# Side-chain replacements in a nanobody designed against AaaT

The target is the L-amino acid N-acetyltransferase AaaT from Erysipelotrichales.

Target sequence: MNLEYCEAVPKDAKKIIDYLNKVAGESNNLTFGLEDCNLNEVEEMQLIKEIHEDPNSLMIVAKDGLKIVGVASLSGNKKRRLAHRANIGVSVLKNYWHLGIGSNLVAILIGYAVESGIEVIDLEVVKSNEYAIALYEKYGFEIIATYKNFMKIDKEYVDAYLMNLYL

Starting nanobody (the binder, numbered sequentially like the target): EVQLVESGGGLVQPGGSLRLSCAASGYTFVPLEMGWYRQAPGKGREFVAAITFLGRTEYADSVKGRFTISRDNSKNTVYLQMNSLRAEDTAVYYCAATYLDGTFLDYWGQGTQVTVSS

Folding the sequences together gives this model.
């Protein structure tokens, strides 16, 4: 296994689509499922370009050789009163869990947020995802609220925590 | 255990070039920033150059235009290309790496000697 972390580039679009289609089916920890994976390659390339053009946003991929095995995003806010904030989302293929990939992706995003002058990072994490919550708490994220009925999966509600990291 | 292994130091004439390397190993985390500091005889340690994970660089004014920092994230290795070397560049050059594992952690190499002399 040869892990490498790099910024997503437009030529990664097909591999990122393949990744999203796989990870969407692996757990109930994500806000999206297979039903939401509808972007074609051209649309994904455009999204990656838009992220690259925003200095407060970043998409990082984790690769095992040529295969994308994890994706993380830092999403800035275009509204001036909220421009000091960014949201993060992190996913890793299930077979690659517990190898430090999620931790590295989070560390890279926090490092970039500091470099970019972001002052607050926020996230939502499924309440039952104890591993992810512990990881975020290790980095200093604090639970600020419970978001009841955050998602609905198969007619059942899923609660999430809202967490903040103050930089 | 984190190890930073420097190489590429030596003796060179004024106007010459050297390329320093430093490989980071022994840690699950990737280094978020790597860089070079130097210490001349009888002086304090001073900043030379740094590079972030995504490639943003910073240089001391005394080396701008002559030194180029780069990194290879697949090897966790940082390089310092030193051109147009001067006698005042003579120093022990130290590699540094910064990690974020819950908190910021800094590690240093043992240093490599660079001597610029006729």
């Amino acid at each position: 296994m040869n892990l490498e972390y790099c910024e997503a580039v437009p030529k990664d679009a097909k591999k990122i689509i393949d990744y999203l289609n796989k990870v969407a089916g692996e757990s109930n920890n994500l806000t999206f499922g297979l039903e939401d994976c509808n972007l074609n390659e051209v649309e994904e390339m455009q999204l990656i370009k838009e992220i690259h053009e925003d200095p407060n946003s970043l998409m990082i991929v984790a690769k095992d050789g040529l295969k994308i095995v994890g994706v993380a995003s830092l999403s800035g806010n275009k509204k001036r009163r909220l421009a000091h904030r960014a949201n993060i989302g992190v996913s890793v293929l299930k077979n690659y869990w517990h190898l430090g990939i999620g931790s590295n992706l989070v560390a890279i995003l926090i490092g970039y947020a500091v470099e970019s002058g972001i002052e607050v990072i926020d996230l939502e994490v499924v309440k039952s995802n104890e591993y992810a919550i512990a990881l975020y708490e290790k980095y200093g994220f604090e639970i600020i609220a419970t978001y009841k009925n955050f998602m609905k999966i198969d007619k059942e509600y899923v609660d999430a925590y809202l967490m903040n990291l103050y930089l | 255990e984190v190890q930073l292994v420097e190489s590429g130091g030596g003796l060179v004439q004024p106007g010459g070039s050297l390329r320093l390397s430093c490989a980071a190993s022994g840690y699950t985390f990737v280094p978020l920033e790597m860089g070079w500091y130097r210490q001349a005889p009888g002086k304090g340690r001073e900043f030379v150059a740094a590079i972030t994970f995504l490639g943003r660089t910073e240089y001391a004014d005394s080396v701008k235009g002559r030194f180029t920092i780069s990194r290879d994230n697949s090897k966790n290795t940082v390089y310092l290309q030193m051109n147009s070397l001067r006698a005042e560049d003579t120093a022990v050059y130290y590699c540094a790496a910064t990690y974020l594992d819950g908190t910021f952690l800094d590690y240093w190499g043992q240093g490599t000697q660079v001597t610029v002399s006729s």

All structures and effects described here are computed predictions, and real binding may differ.

## Round 1: Val30Ile/Gly102Glu/Thr103Pro

In the binder's CDR1, Val30 packs against target Tyr5, Asn104 and Ile108, and its backbone hydrogen-bonds to Asn104. In CDR3, Gly102 grazes target Lys138 and Tyr139, while Thr103 makes no lasting contact.

Predicted affinity falls sharply, and the starting design remains the running best. The variant has no reliably modelled binding position. Losing a glycine and adding a proline could both restrict the shape of CDR3, but the three effects cannot be separated.

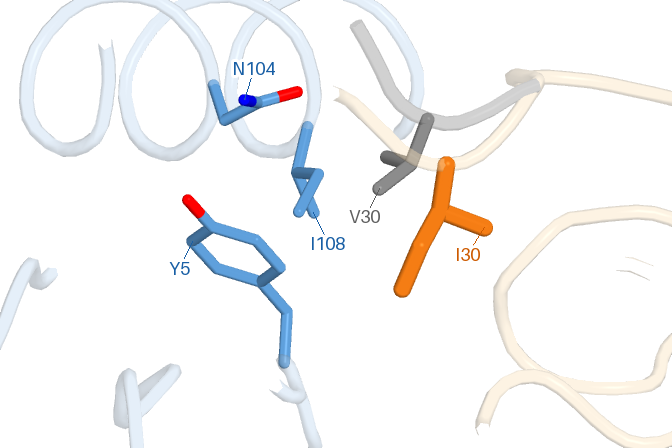
Val30Ile, laid onto the earlier design's pose near target Tyr5, Asn104 and Ile108, with the old side chain gray, the new one orange and target residues blue. Each close-up shows one of several predicted models, with close polar atoms joined by dashes; the text counts only contacts that most of the models share.

## Round 2: Thr52Tyr/Leu54Phe/Leu100Ile

Binder Thr52 and Leu54 belong to CDR2, the first resting on target Glu115 and the second on Leu58 and Tyr112. Leu100 in CDR3 packs against target Ala107, Ile110 and Tyr139, with a backbone hydrogen bond to Tyr139.

The combination lowers predicted affinity and is dropped. Its placement on the target is uncertain. Two new aromatic rings may crowd CDR2, although the change in CDR3 could equally be responsible.

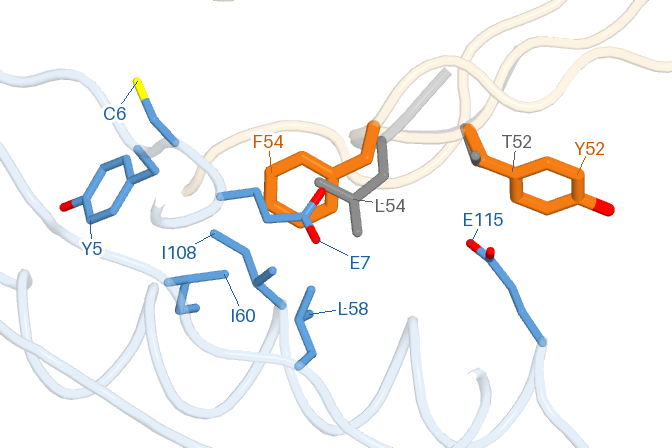
Leu54Phe and Thr52Tyr, with target residues including Leu58, Ile60, Ile108 and Glu115.

## Round 3: Leu100Ile

This round changes only binder Leu100, the residue lying against target Ala107, Ile110 and Tyr139.

Predicted affinity falls, so leucine stays. No dependable pose emerges to show the new contacts. Isoleucine has the same volume and a similar hydrophobicity, which suggests that shape matters here: it branches at the beta carbon, next to the backbone that hydrogen-bonds to the target, whereas leucine branches one carbon farther out.

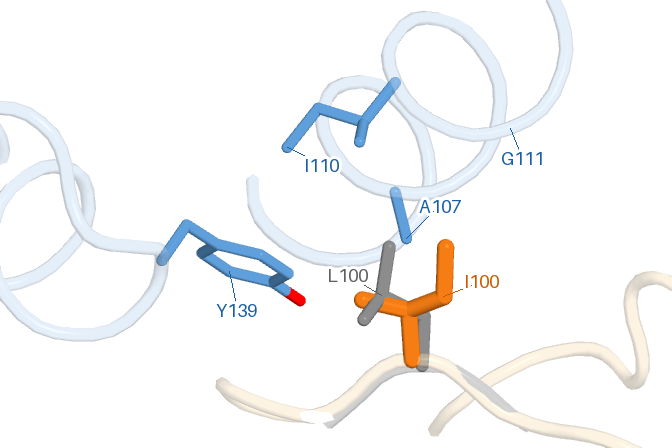
Leu100Ile beside target Ala107, Ile110, Gly111 and Tyr139.

## Round 4: Glu33Tyr

Glu33, in the binder's CDR1, has no consistent contact with the target.

With tyrosine there, predicted affinity rises, and this variant becomes the running best. Tyr33 lightly touches target Gly111, and binder Thr52 gains a hydrogen bond to target Glu115. A glycine leaves the helix surface open for a ring to approach. Removing a negative charge from the neighborhood of Glu115 may also help.

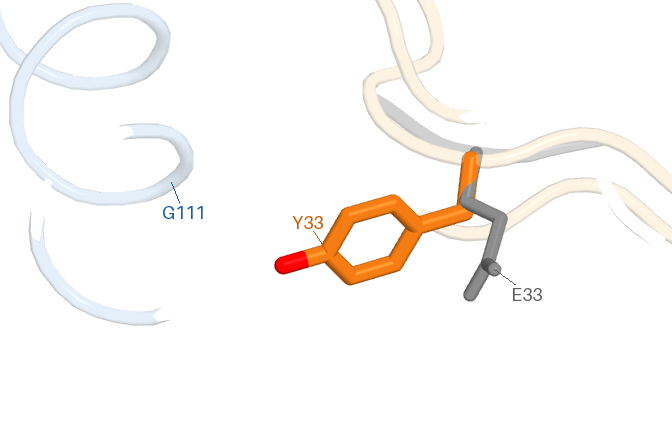
Glu33Tyr and target Gly111.

## Round 5: Leu100Ile

The replacement from round 3 is now made in the design carrying Tyr33. Binder Leu100 still contacts target Ala107, Ile110 and Tyr139 and keeps its backbone hydrogen bond.

This time the fall in predicted affinity is large, and the running best is unchanged. Again the model cannot place the binder with confidence. The same direction in two backgrounds strengthens the inference that beta branching fits this site poorly.

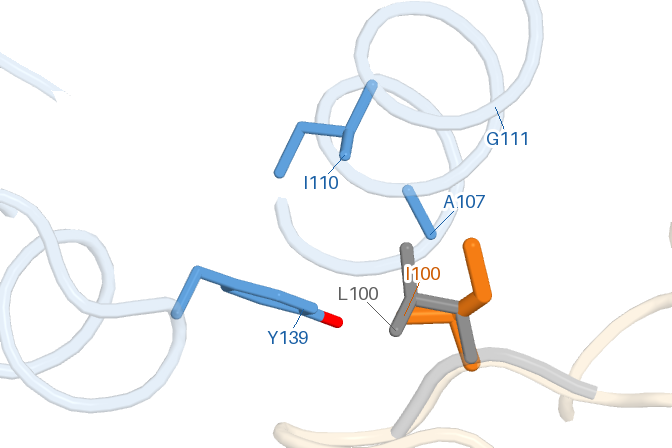
Leu100Ile in the Tyr33 design, with target Ala107, Ile110, Gly111 and Tyr139.

## Round 6: Tyr33Leu/Leu54Tyr/Gly102Glu

Each binder loop receives one replacement. Tyr33 brushes target Gly111, Leu54 sits against target Leu58 and Tyr112, and Gly102 lies at the edge of target Lys138 and Tyr139.

Predicted affinity falls steeply, and none of the three is kept. Without a trustworthy pose, the cause stays open. An aromatic at binder position 54 and glutamate at 102 have each accompanied an earlier loss, but neither has been tested alone.

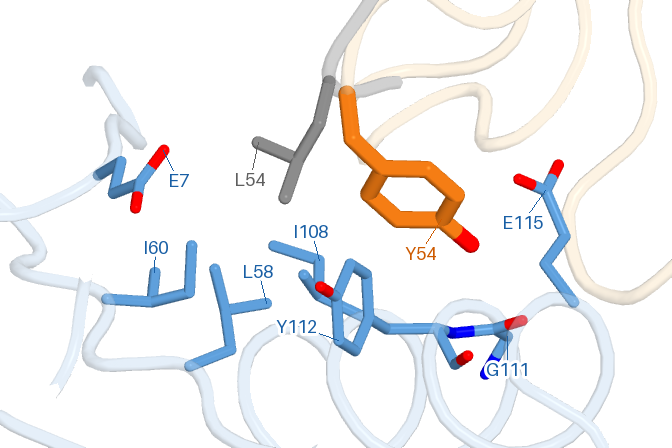
Leu54Tyr among target residues including Leu58, Ile60, Tyr112 and Glu115.

## Round 7: Phe29Gly/Leu100Phe/Phe104Trp

Binder Phe29 in CDR1 covers target Ser103 and Ala107. In CDR3, Leu100 occupies its site on target Ala107, Ile110 and Tyr139, and Phe104 has no stable contact.

Together these raise predicted affinity, and all three enter the running best. Binder Trp104 now packs on target Val114, and Tyr33 hydrogen-bonds to the backbone of target Gly111. Phe100 keeps the packing on Ile110 and Tyr139 but loses Ala107 and the backbone bond, while Gly29 only skims target Asn104.

The binder also gives up the hydrogen bond from Val30 to target Asn104 and the salt bridge from Asp101 to target Lys138. The larger tryptophan's reach to a hydrophobic side chain may outweigh these losses, though no single replacement can be credited.

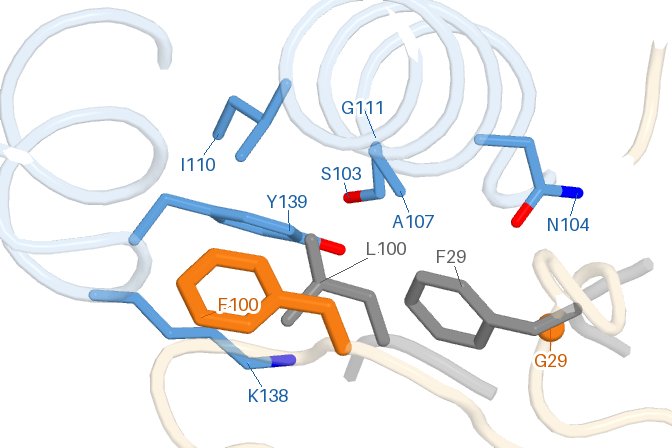
Leu100Phe and Phe29Gly, with target residues including Ser103, Asn104, Ala107, Ile110 and Tyr139.

## Round 8: Val30Leu/Leu32Phe/Phe53Tyr

These binder residues share target Ile108. Val30 also touches target Tyr5 and Asn104, Leu32 in CDR1 touches Ala107, and Phe53 in CDR2 touches Tyr5.

A large fall in predicted affinity follows, and the set is discarded. Leu30 and Tyr53 keep their predecessors' partners, but Phe32 moves to target Gly111 and Glu115. Binder Tyr33 loses its hydrogen bond, and Leu54 shifts from target Tyr112 to Ile108. The ring at position 32 may be too large for the leucine's place, disturbing its neighbors.

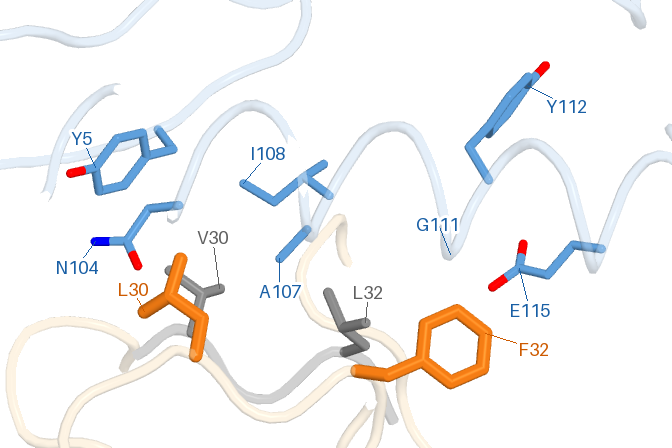
Val30Leu and Leu32Phe, with target residues including Tyr5, Ala107, Ile108, Gly111 and Glu115.

## Round 9: Thr52Arg/Arg56Lys/Phe100Val

Binder Thr52 and Arg56, both in CDR2, pack on target Glu115, forming a hydrogen bond and a salt bridge respectively. Phe100 lies on target Ile110 and Tyr139.

Predicted affinity falls markedly, leaving the round 7 design as the running best. The binding position is unresolved. Extra positive charge near Glu115 is not enough to help this combination, and valine at binder position 100 is both small and beta-branched, so either loop could be the source.

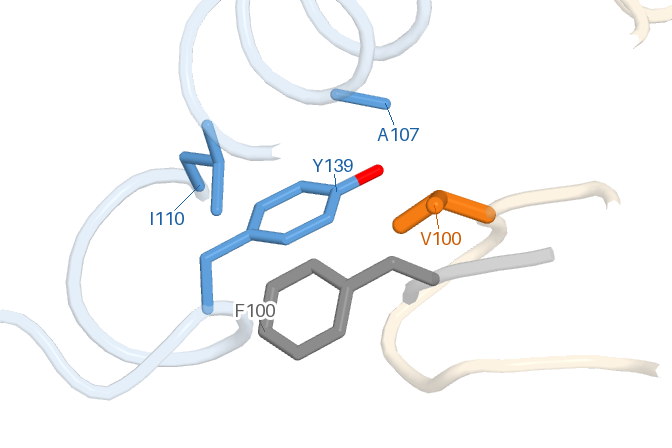
Phe100Val near target Ala107, Ile110 and Tyr139.

## Round 10: Phe53Val/Leu54Val/Phe104 site, Trp104Gly

Three hydrophobic binder residues become smaller. Phe53 contacts target Tyr5 and Ile108, Leu54 contacts target Leu58 and Tyr112, and Trp104 contacts target Val114.

The variant is set aside after a steep fall in predicted affinity. The model finds no convincing arrangement for the complex. Shorter side chains probably leave these nonpolar surfaces uncovered, though the share of each replacement is unknown.

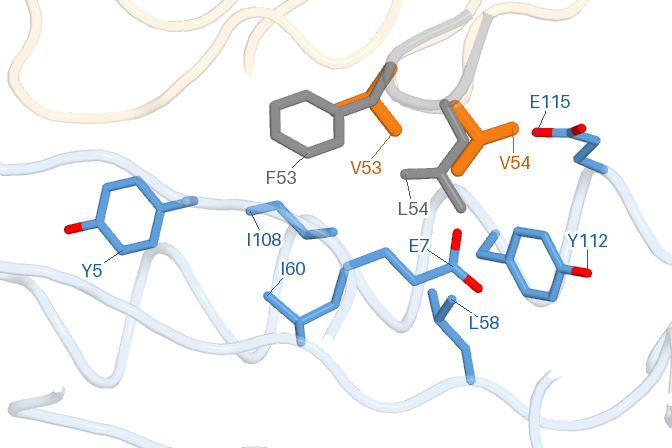
Leu54Val and Phe53Val, laid onto the earlier design's pose near target Tyr5, Leu58, Ile108 and Tyr112.

## Round 11: Arg56Ala

Binder Arg56 lies along target Glu115 and pairs with its negative charge.

This replacement alone makes predicted affinity fall sharply, and arginine is retained. No reliable pose remains. Alanine offers neither the charge nor the reach, so the pairing with Glu115 probably matters. The lysine in round 9 keeps the charge but came with other changes, leaving open whether it could substitute.

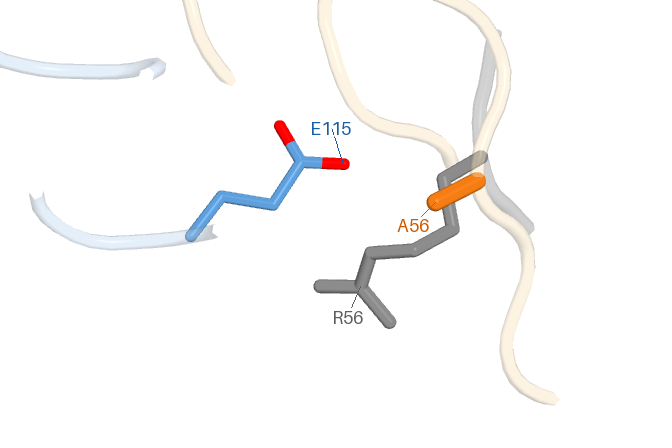
Arg56Ala and target Glu115.

## Round 12: Leu32Asn

Binder Leu32 rests on the nonpolar side chains of target Ala107 and Ile108.

Predicted affinity falls by a wide margin, and the running best keeps its leucine. Asn32 hydrogen-bonds to the backbone of Ala107 but no longer packs on either residue. Elsewhere, binder Phe53 reaches target Cys6, Asp101 regains its salt bridge to target Lys138, and Trp104 leaves target Val114. The new polar contacts apparently cannot make up for the lost hydrophobic packing.

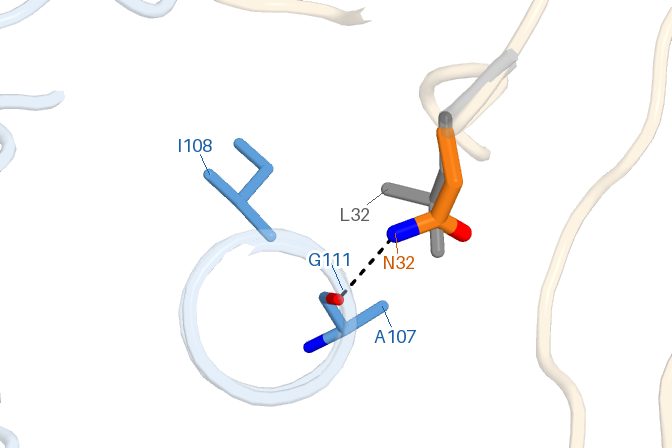
Leu32Asn beside target Ala107, Ile108 and Gly111.

## Round 13: Leu32Ile/Phe53Tyr/Asp101Glu

All three replacements are chemically conservative. Binder Leu32 contacts target Ala107 and Ile108, Phe53 contacts target Tyr5 and Ile108, and Asp101 in CDR3 only grazes target Lys138 and Tyr139.

The result is a large fall in predicted affinity, so nothing is carried forward. The pose is too uncertain for contacts to explain it. Altered branching at binder position 32 or an added hydroxyl at 53 could disturb close packing around target Ile108.

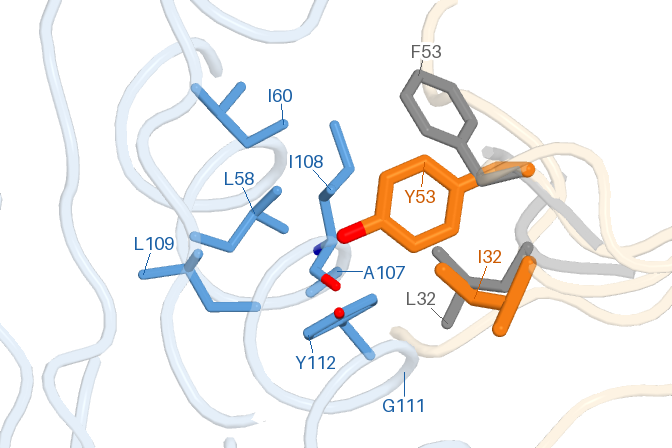
Leu32Ile and Phe53Tyr, laid onto the earlier design's pose near target Leu58, Ala107, Ile108 and Tyr112.

## Round 14: Gly102Ser

Binder Gly102 makes only glancing contact with target Lys138 and Tyr139.

Serine lowers predicted affinity and is not adopted. Ser102 packs on Tyr139, so the contacts do not account for the loss. The loop may need a backbone conformation that glycine adopts most easily, which would also fit the losses with glutamate here in rounds 1 and 6.

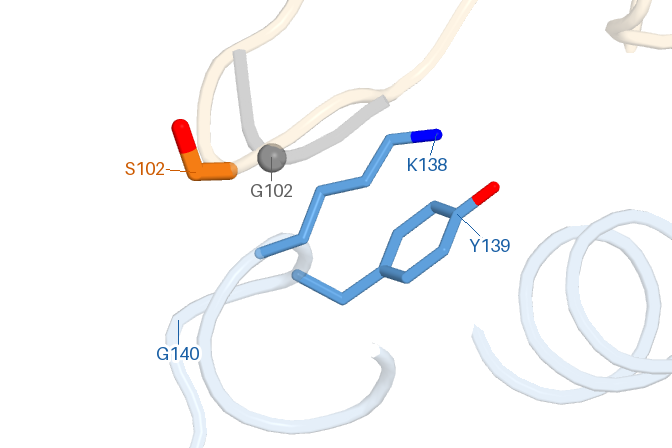
Gly102Ser with target Lys138, Tyr139 and Gly140.

## Round 15: Leu54Asn

Binder Leu54 packs against Leu58 on a target strand and Tyr112 on a target helix.

Predicted affinity falls heavily, and the running best stands. The variant cannot be placed with any certainty. Asparagine resembles leucine in shape but is polar, which suggests that this site needs a hydrophobic side chain. Size may count too, since phenylalanine, tyrosine and valine here each belonged to a losing combination.

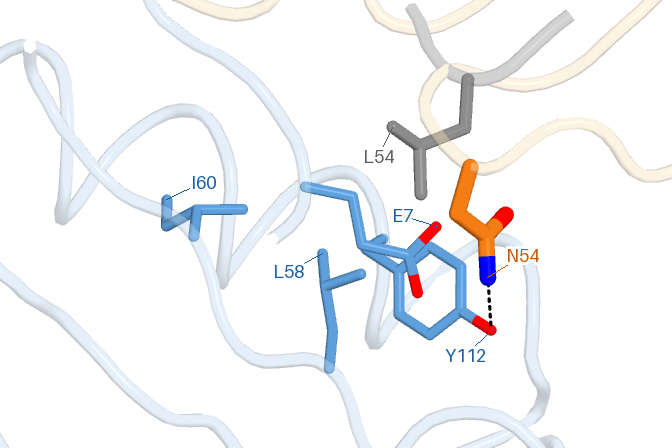
Leu54Asn near target Glu7, Leu58, Ile60 and Tyr112.

## Round 16: Gly29Asp/Leu32Phe/Phe53Trp

Binder Gly29 just reaches target Asn104. Leu32 and Phe53 both lie on target Ile108, and they also touch target Ala107 and Tyr5 respectively.

Predicted affinity shows a large fall, and these replacements are dropped. No binding position is well defined. Enlarging both side chains may overfill the space around Ile108, in line with round 8, although the new charge at binder position 29 could contribute.

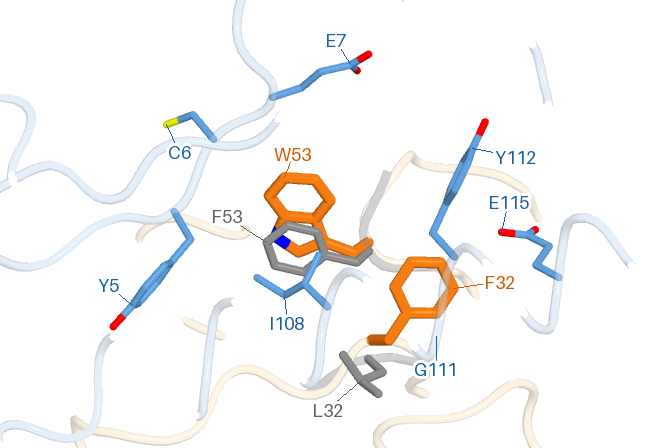
Phe53Trp and Leu32Phe, with target residues including Tyr5, Ile108, Gly111 and Tyr112.

## Round 17: Phe100Leu/Leu105Thr/Asp106Glu

All three positions are in the binder's CDR3. Phe100 packs on target Ile110 and Tyr139, while Leu105 and Asp106 have no persistent target contact.

Predicted affinity rises, making this the running best. Leu100 recovers target Ala107 and the backbone hydrogen bond to Tyr139, and binder Asp101 again forms its salt bridge with target Lys138. Binder Tyr33 loses its hydrogen bond, and Trp104 comes off target Val114. Leucine's fit is a plausible cause of the gain, but Thr105 and Glu106, which still make no steady contact, could act through the loop's shape.

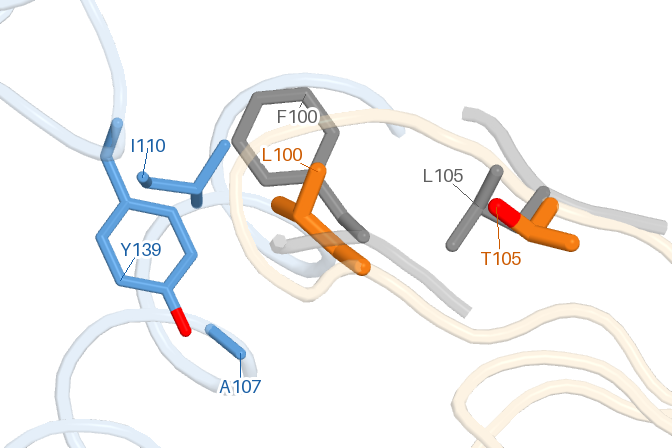
Phe100Leu and Leu105Thr, with target Ala107, Ile110 and Tyr139.

## The final design

The round 17 design is the best overall, with a confidently modelled interface and a predicted affinity far above the start. It carries Phe29Gly/Glu33Tyr/Phe104Trp/Leu105Thr/Asp106Glu.

Final sequence: EVQLVESGGGLVQPGGSLRLSCAASGYTGVPLYMGWYRQAPGKGREFVAAITFLGRTEYADSVKGRFTISRDNSKNTVYLQMNSLRAEDTAVYYCAATYLDGTWTEYWGQGTQVTVSS

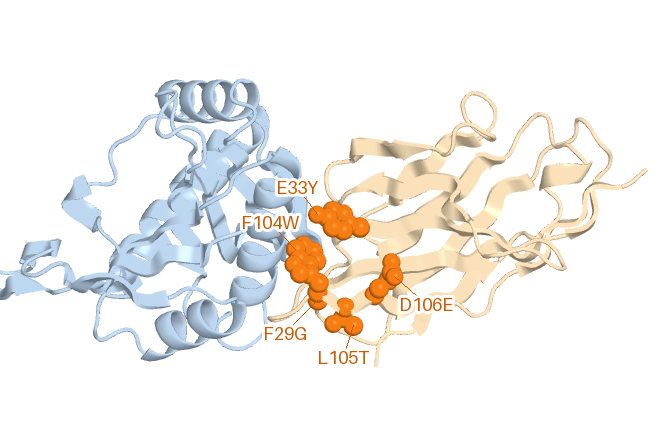
The whole final complex, with the target pale blue, the binder pale orange and side chains that differ from the start as orange spheres.

## What the predictions favor for this target

The predictions favor hydrophobic side chains of matching shape along the target helix around Ala107 and Ile108 and on the adjoining strands. Binder Leu32 covers Ala107 and Ile108, Val30 and Phe53 cover Tyr5 and Ile108, and Leu54 covers Leu58 and Tyr112. Binder Leu100 fits against target Ala107, Ile110 and Tyr139, where phenylalanine appears tolerable.

Polar contacts border this core. Binder Thr28 hydrogen-bonds through its backbone to target Asn104, Asp101 pairs with target Lys138, and framework Ser74 touches target Glu4. Target Glu115 is flanked by binder Thr52 and Arg56. Arginine is strongly favored over alanine there, although the final model shows packing without the earlier salt bridge.

Tyrosine is favored over glutamate at binder position 33, the only gain traced to a single replacement. None of the five retained replacements makes a firm contact in the final model, so their benefit may be indirect.

The predictions argue against asparagine at binder positions 32 and 54, isoleucine at 100, alanine at 56 and serine in place of Gly102. With less certainty, because the changes came in combinations, they also disfavor enlarging or shrinking the side chains that pack around target Ile108 and Leu58.